Fitting a minibinder to a TetR-type domain

How can a small protein cover exposed aromatic and aliphatic side chains while satisfying the polar groups around them? That is the problem posed by this site on an HTH tetR-type domain-containing protein, and the starting point is a 93-residue minibinder. Every structure and binding outcome here is computed from models, not measured.

Target: MAEDTRRRLIDGAIETVRRNGIAGTSARTVAATAGVNQALVFYHFGSVADLLSEACRVATAENVERYHEQFAAVRTLRELLVLGRELHTDQRDRGNVTLLAQMLAGAQADERLAAATRDAIGLWVREIEAVLRRVVTGSPIEPVVDVTGLAHAVSAAFVGMELFEAVDPAGSSAALDALDRLGILLEVADELGPVASSALRRRIRSATAGQN

Starting binder: SGDPFENLLAAFKAYKEALARLGNDDPRTEAALQNYMQAPARLMKIGEDAPGALSPRGKVLYDKIARFKRENPGDPEAVVEYLNSLLDKELQQ

Backbone model:
Amino acid sequence: MAEDTRRRLIDGAIETVRRNGIAGTSARTVAATAGVNQALVFYHFGSVADLLSEACRVATAENVERYHEQFAAVRTLRELLVLGRELHTDQRDRGNVTLLAQMLAGAQADERLAAATRDAIGLWVREIEAVLRRVVTGSPIEPVVDVTGLAHAVSAAFVGMELFEAVDPAGSSAALDALDRLGILLEVADELGPVASSALRRRIRSATAGQN
Amino acid sequence: SGDPFENLLAAFKAYKEALARLGNDDPRTEAALQNYMQAPARLMKIGEDAPGALSPRGKVLYDKIARFKRENPGDPEAVVEYLNSLLDKELQQ
Repeated sequence: MAEDTRRRLIDGAIETVRRNGIAGTSARTVAATAGVNQALVFYHFGSVADLLSEACRVATAENVERYHEQFAAVRTLRELLVLGRELHTDQRDRGNVTLLAQMLAGAQADERLAAATRDAIGLWVREIEAVLRRVVTGSPIEPVVDVTGLAHAVSAAFVGMELFEAVDPAGSSAALDALDRLGILLEVADELGPVASSALRRRIRSATAGQN
Repeated sequence: SGDPFENLLAAFKAYKEALARLGNDDPRTEAALQNYMQAPARLMKIGEDAPGALSPRGKVLYDKIARFKRENPGDPEAVVEYLNSLLDKELQQ
């Protein structure tokens, strides 16, 4: 009963943000969407911002869990990009790209929303990092790749392409195609025989020797 | 004051006055509701942890709410409605 109402408020908050944006979200509008007394927003969460923060974390955790097995199965960068395209389509159809955009906008004015959005994005970053660690292990580029840094860069690029799709779908598609071509280069490097692979590793080490 | 019951009653009164004067859509009414809804948890925690610290009226309210919650488990909307009804009676005194 109490958890059922709490869940309805979480779901109502997500729908209200999607429909009305952060600016149009209040205890009244969330409670009307959820079909419950607006006092329960404050009873369960203390504030609208705390409700939105919890809703962002809960919704993201459930989405990440839904895709966890698919991420675990990825063995190449190109497979990651294929999964990323499928994920984007599903998240767009569920209204989650709109939700992400609104939470990022709200985060500019509210640290609680910023912390929740960071936590939510971090769940996706963790999945991507696990994939990249598997992909990079044993590759000629392994010694020069900061896997954690790359996971953040890939995540930021994906978020950016998702947000830009609403205004430039052709440009967003071209960016994904460019990343796919880079994935092909990595696969070619991984298919090299022992002699060519050793030569490539030596050349990479030589090219990076002046770096800290 | 530092009396949890008086603080709760004052917060409820402020909310009722904002609702009557400004309507449910006004942000000041929402702020008053938020402030009101924070006060019951404080009173209930004192009643659980240090019941001797409650005034006689606070103790009576605590006992009524605690009993109602036991009799109506998992129904927070009913608890809020019951609390509102009890505080409405207190304002009429």

Initially, the binder's second helix lies against target Ala39, Phe42 and Tyr43, while its fourth meets target Leu40, Tyr43 and His44. Each candidate is made from the best design so far and compared with it.

1. Is p.Gln38Tyr/p.Val80Ala an upgrade? Result: no, a large predicted downgrade. Binder Gln38, in helix 2, only grazes target Gly46, and binder Val80, in helix 4, lightly touches target Ala39, Leu40 and Tyr43. The candidate has no reliable modelled pose, so neither the added ring nor the trimmed side chain can be singled out.

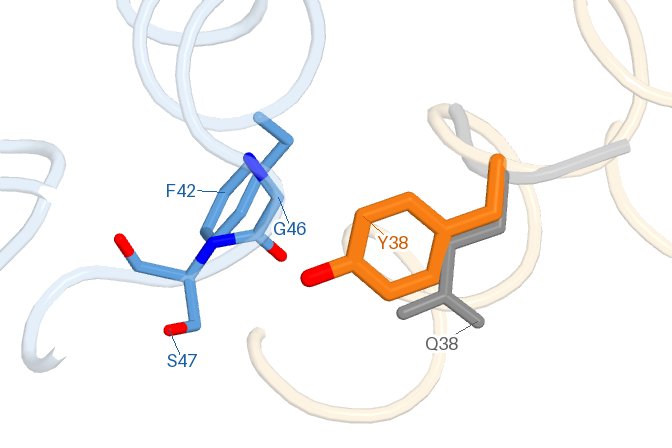
Binder p.Gln38Tyr, overlaid on the earlier pose near target Phe42, Gly46 and Ser47, with the old side chain gray, the new one orange and target residues blue. These views use one predicted model apiece and draw its polar contacts as dashes; a bond that most other predictions lack is treated as absent in the text.

2. Does p.Gln38Asn enhance binding? Result: yes, it enhances predicted binding. Where glutamine brushes target Gly46, asparagine hydrogen-bonds to its backbone. The shorter side chain probably presents the same amide with less flexibility to give up. This becomes the best design so far.

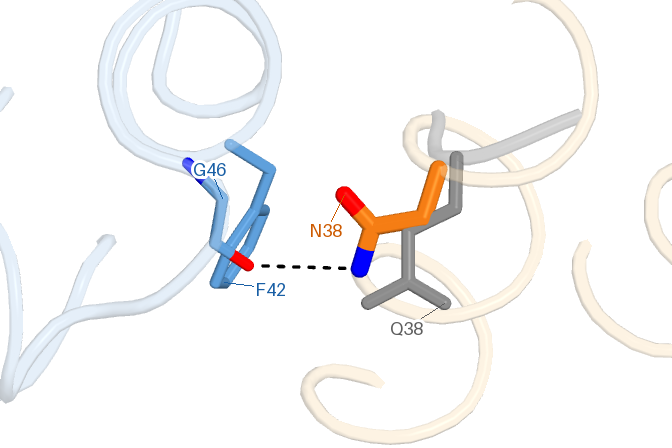
Binder p.Gln38Asn with target Phe42 and Gly46.

3. What does p.Asn38Gln/p.Gly74Asp do to binding? Result: it impairs computed binding. The restored glutamine keeps the Gly46 bond in this model, but binder loop position 74 trades its backbone hydrogen bond with target Ala2 for contact with Met1. The loop may need glycine's freedom, although the return to glutamine could also contribute.

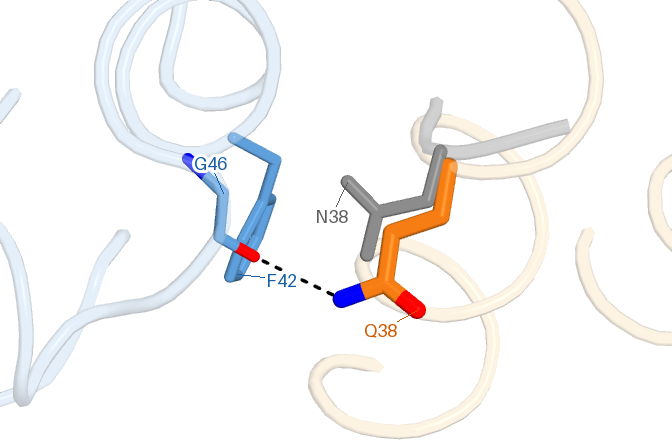
Binder p.Asn38Gln with target Phe42 and Gly46.

4. Gain, loss or no change from p.Asn24Gln/p.Glu30Thr? Result: a predicted loss. Binder loop residue Asn24 hydrogen-bonds to target Gln38, which its replacement hardly reaches. In helix 2, Glu30 rests against target Ser26, Ala27 and Phe42 and bonds to the Ala27 backbone; threonine, apparently too short, keeps only Phe42. Elsewhere, binder Pro76 gains target Thr5 while binder Glu77 loses target Asn37. Either substitution could be responsible.

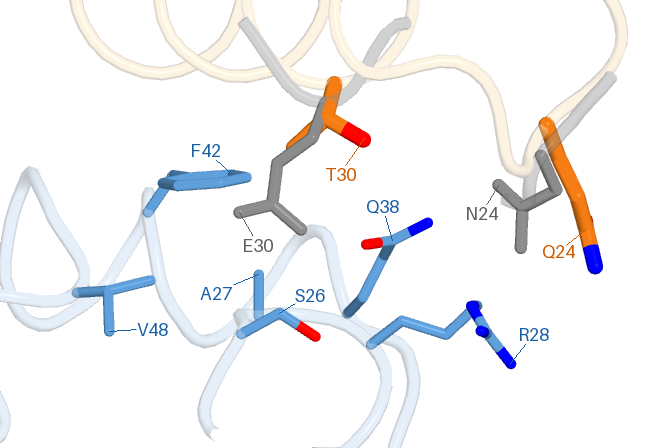
Binder p.Asn24Gln/p.Glu30Thr with target Ser26, Ala27, Arg28, Gln38, Phe42 and Val48.

5. How does p.Val80Leu affect binding? Result: unfavourably, as modelled binding suffers. Valine now sits against target Tyr43, whereas leucine meets Ala39 instead. Binder Asn38 also loses its Gly46 bond, and binder Glu77 its contact with target Asn37, suggesting that the extra length unsettles the wider fit.

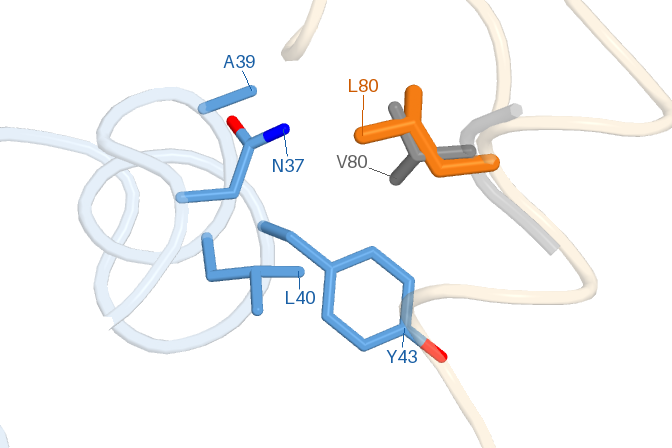
Binder p.Val80Leu with target Asn37, Ala39, Leu40 and Tyr43.

6. Is p.Pro76Met an upgrade? Result: no, a severe predicted downgrade. In binder helix 4, proline nestles against target Ala2, Tyr43 and His44. Methionine retains only Tyr43, so its long, flexible chain seems poorly shaped to bridge these surfaces.

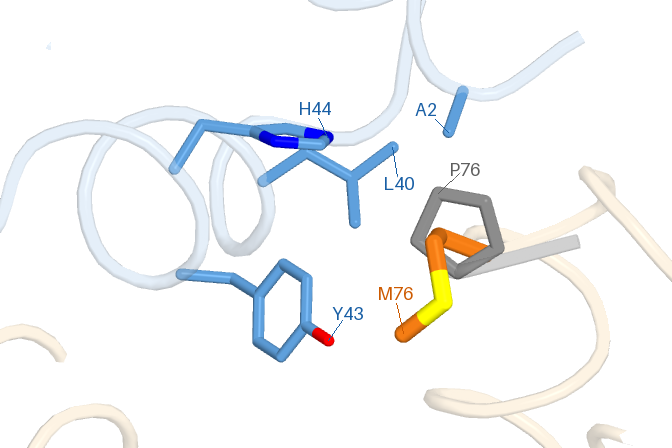
Binder p.Pro76Met with target Ala2, Leu40, Tyr43 and His44.

7. Does p.Asp25Thr/p.Glu77Gln enhance binding? Result: no, it reduces predicted binding. Binder loop residue Asp25 forms a salt bridge with target Arg28, while threonine merely leans on it. In helix 4, position 77 touches target Asn37 before and after. The lost bridge is the visible difference, but both substitutions remove a negative charge and neither is tested alone.

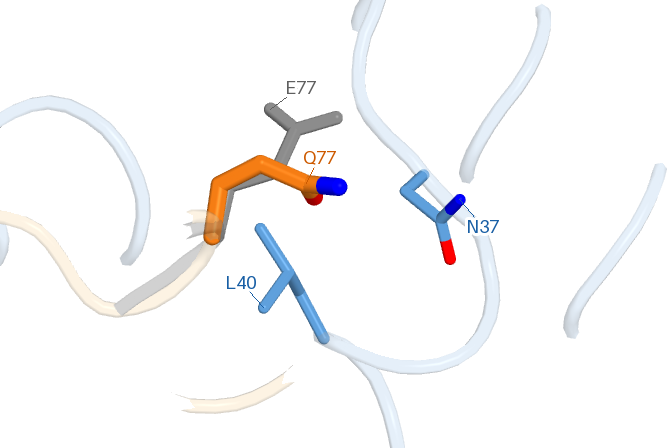
Binder p.Glu77Gln with target Asn37 and Leu40.

8. What does p.Asp25Asn do to binding? Result: it leaves computed binding about the same. Asparagine stays against target Arg28 and replaces the salt bridge with a hydrogen bond. A well-placed polar partner therefore seems sufficient, even without charge. The best design so far keeps aspartate.

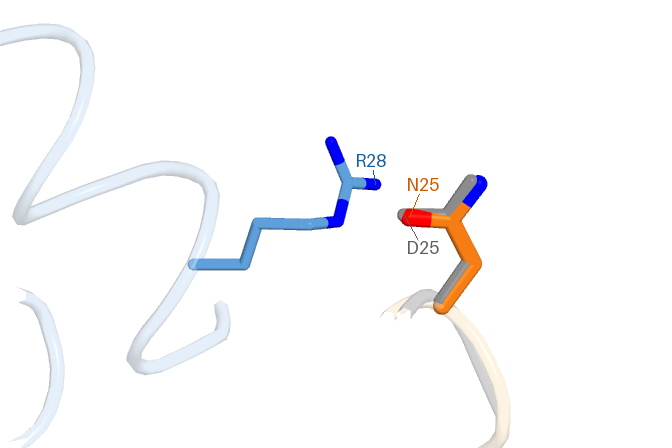
Binder p.Asp25Asn with target Arg28.

9. Gain, loss or no change from p.Asn35Arg/p.Pro40Phe? Result: a predicted gain. Neither original helix 2 residue makes lasting contact with the target, nor does the new arginine, but binder Phe40 settles against target Tyr43. Binder Glu30 adds a bond to the target Arg28 backbone, and binder Pro76 picks up target Thr5. Aromatic packing and removal of a helix-straining proline are plausible explanations, though the substitutions are not separated. Both enter the best design so far.

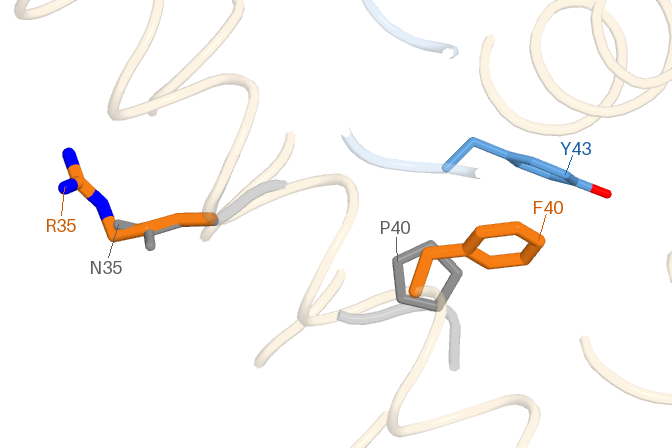
Binder p.Asn35Arg/p.Pro40Phe with target Tyr43.

10. How does p.Asn38Gln/p.Pro76Val affect binding? Result: very unfavourably, with a steep predicted drop. Glutamine lets the Gly46 bond lapse. Binder Pro76 now spans target Ala2, Thr5, Leu40, Tyr43 and His44, of which valine keeps only Leu40 and Tyr43. Binder Val80 loses Tyr43 too. Both helices appear to loosen, so the cost may be shared.

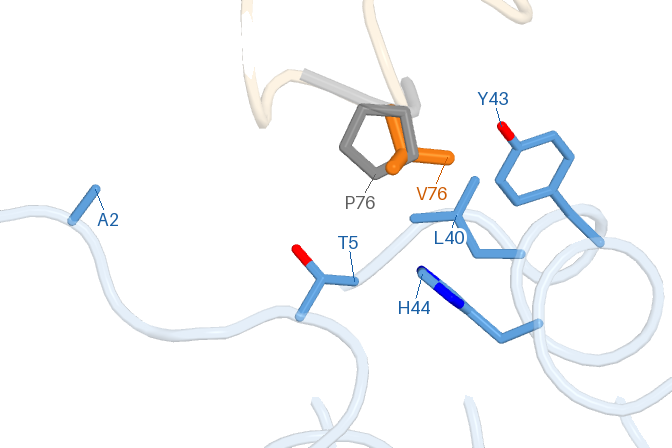
Binder p.Pro76Val with target Ala2, Thr5, Leu40, Tyr43 and His44.

11. Is p.Gln34Thr/p.Val80Thr an upgrade? Result: no, a major predicted downgrade. Binder Gln34, in helix 2, lies against target Phe42 and Ser47 and bonds to the Gly46 backbone, while binder Val80 offers Tyr43 a nonpolar surface. Threonine shortens the former and makes the latter more polar. Either might hurt, but without a dependable pose the cause stays open.

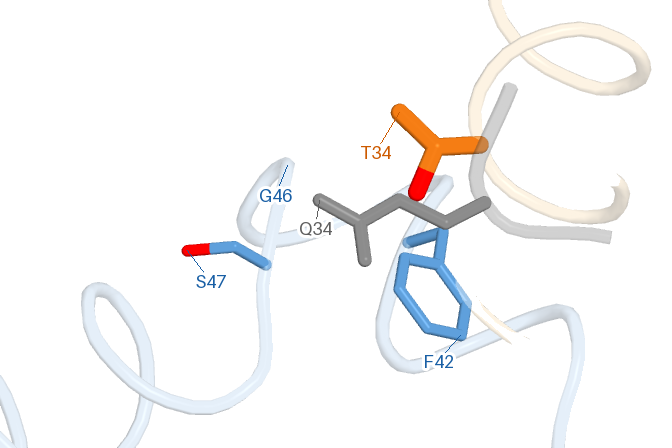
Binder p.Gln34Thr with target Phe42, Gly46 and Ser47.

12. Does p.Lys69Glu/p.Pro76Phe enhance binding? Result: no, it sharply reduces predicted binding. Binder position 69, in helix 3, skims target Tyr43 with either charge. Phenylalanine keeps target Leu40, Tyr43 and His44 but loses Ala2 and Thr5. Binder Glu30, Asn38 and Gly74 also lose their bonds to the Arg28, Gly46 and Ala2 backbones, respectively. The ring may shift the binder, though the charge reversal cannot be excluded.

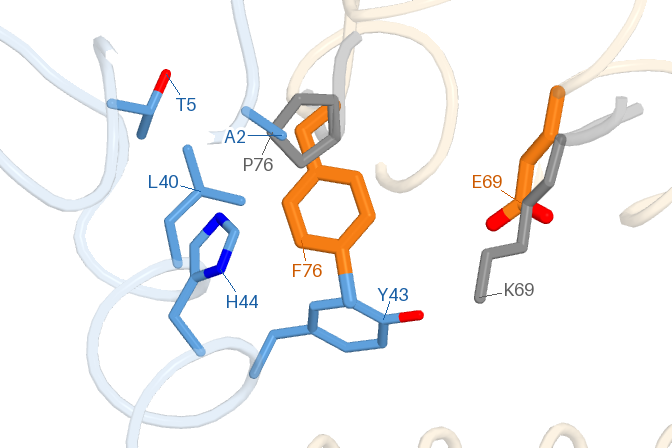
Binder p.Lys69Glu/p.Pro76Phe with target Ala2, Thr5, Leu40, Tyr43 and His44.

13. What does p.Pro76Thr do to binding? Result: it leaves modelled binding roughly unchanged. Threonine gives up target Thr5 and Leu40 but retains Ala2, Tyr43 and His44, and hydrogen-bonds to His44. That bond may offset the reduced packing and the loss of binder Glu77's bond to the target Asn37 backbone. Proline stays.

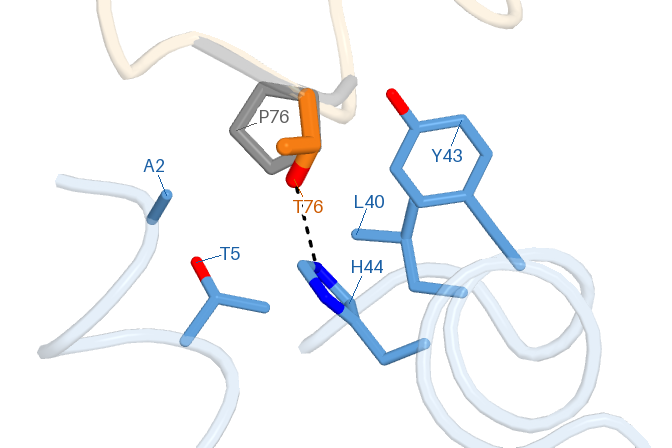
Binder p.Pro76Thr with target Ala2, Thr5, Leu40, Tyr43 and His44.

14. Gain, loss or no change from p.Leu33Phe? Result: a large predicted loss. Binder Leu33, in helix 2, fits among target Gln38, Ala39 and Phe42. With phenylalanine, no convincing pose emerges, perhaps because the rigid ring cannot occupy that space.

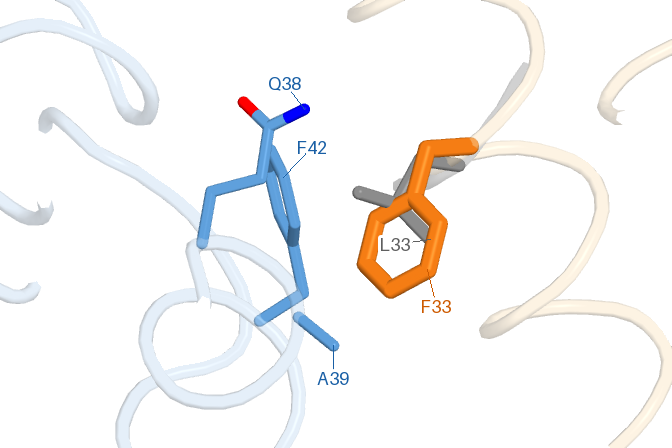
Binder p.Leu33Phe with target Gln38, Ala39 and Phe42.

15. How does p.Pro76His affect binding? Result: neutrally, with predicted binding essentially unaltered. Histidine keeps target Ala2, Tyr43 and His44 and hydrogen-bonds to Tyr43, while losing Thr5 and Leu40. Binder Gly74's bond to Ala2 also disappears. Size alone evidently does not govern this position: both tolerated replacements preserve that span and add a polar bond. Proline again stays.

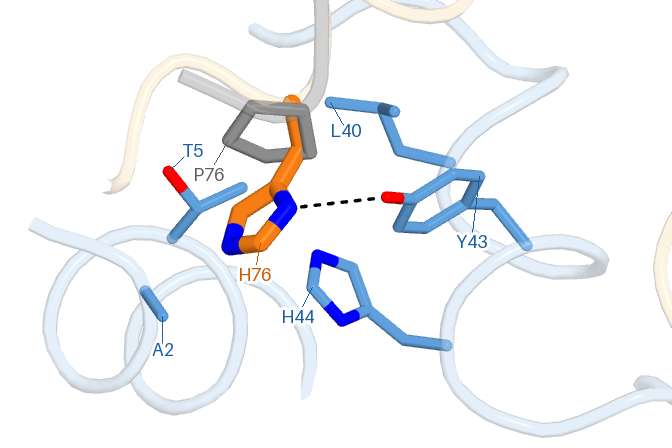
Binder p.Pro76His with target Ala2, Thr5, Leu40, Tyr43 and His44.

The best design overall is candidate 9, carrying p.Asn35Arg/p.Gln38Asn/p.Pro40Phe. Its interface is modelled with confidence, and its predicted binding is far better than at the start.

Final binder: SGDPFENLLAAFKAYKEALARLGNDDPRTEAALQRYMNAFARLMKIGEDAPGALSPRGKVLYDKIARFKRENPGDPEAVVEYLNSLLDKELQQ

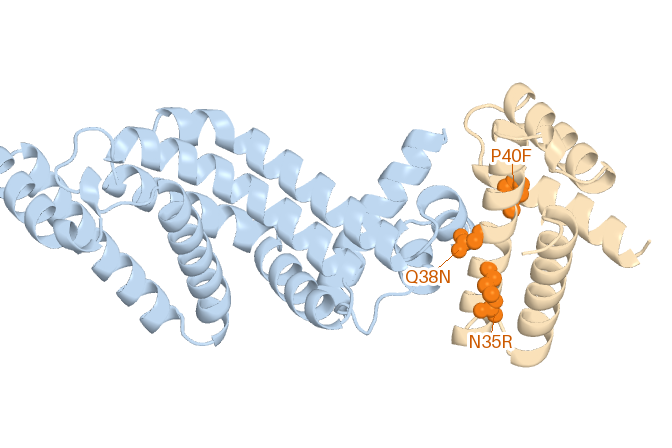
The final complex, with the target pale blue, the binder pale orange and side chains that differ from the start as orange spheres.

What does this target want? The predictions favour nonpolar packing around its Ala39, Phe42 and Tyr43, supplied by binder Leu33, Met37, Phe40, Val79 and Val80, although Phe40 is tested only alongside Arg35. Around that patch they favour polar groups of suitable reach: binder Asn38 and Gln34 for the Gly46 backbone, Glu30 for the Ala27 and Arg28 backbones, Asn24 for target Gln38, and aspartate or asparagine at 25 for Arg28. Binder position 76 should span target Ala2, Tyr43 and His44, as proline, threonine and histidine do.

The models argue against phenylalanine at binder position 33, leucine at 80 and methionine at 76. With less certainty, since these come from paired substitutions, they also discourage valine or phenylalanine at 76, shortening Glu30 or Gln34, and replacing Gly74.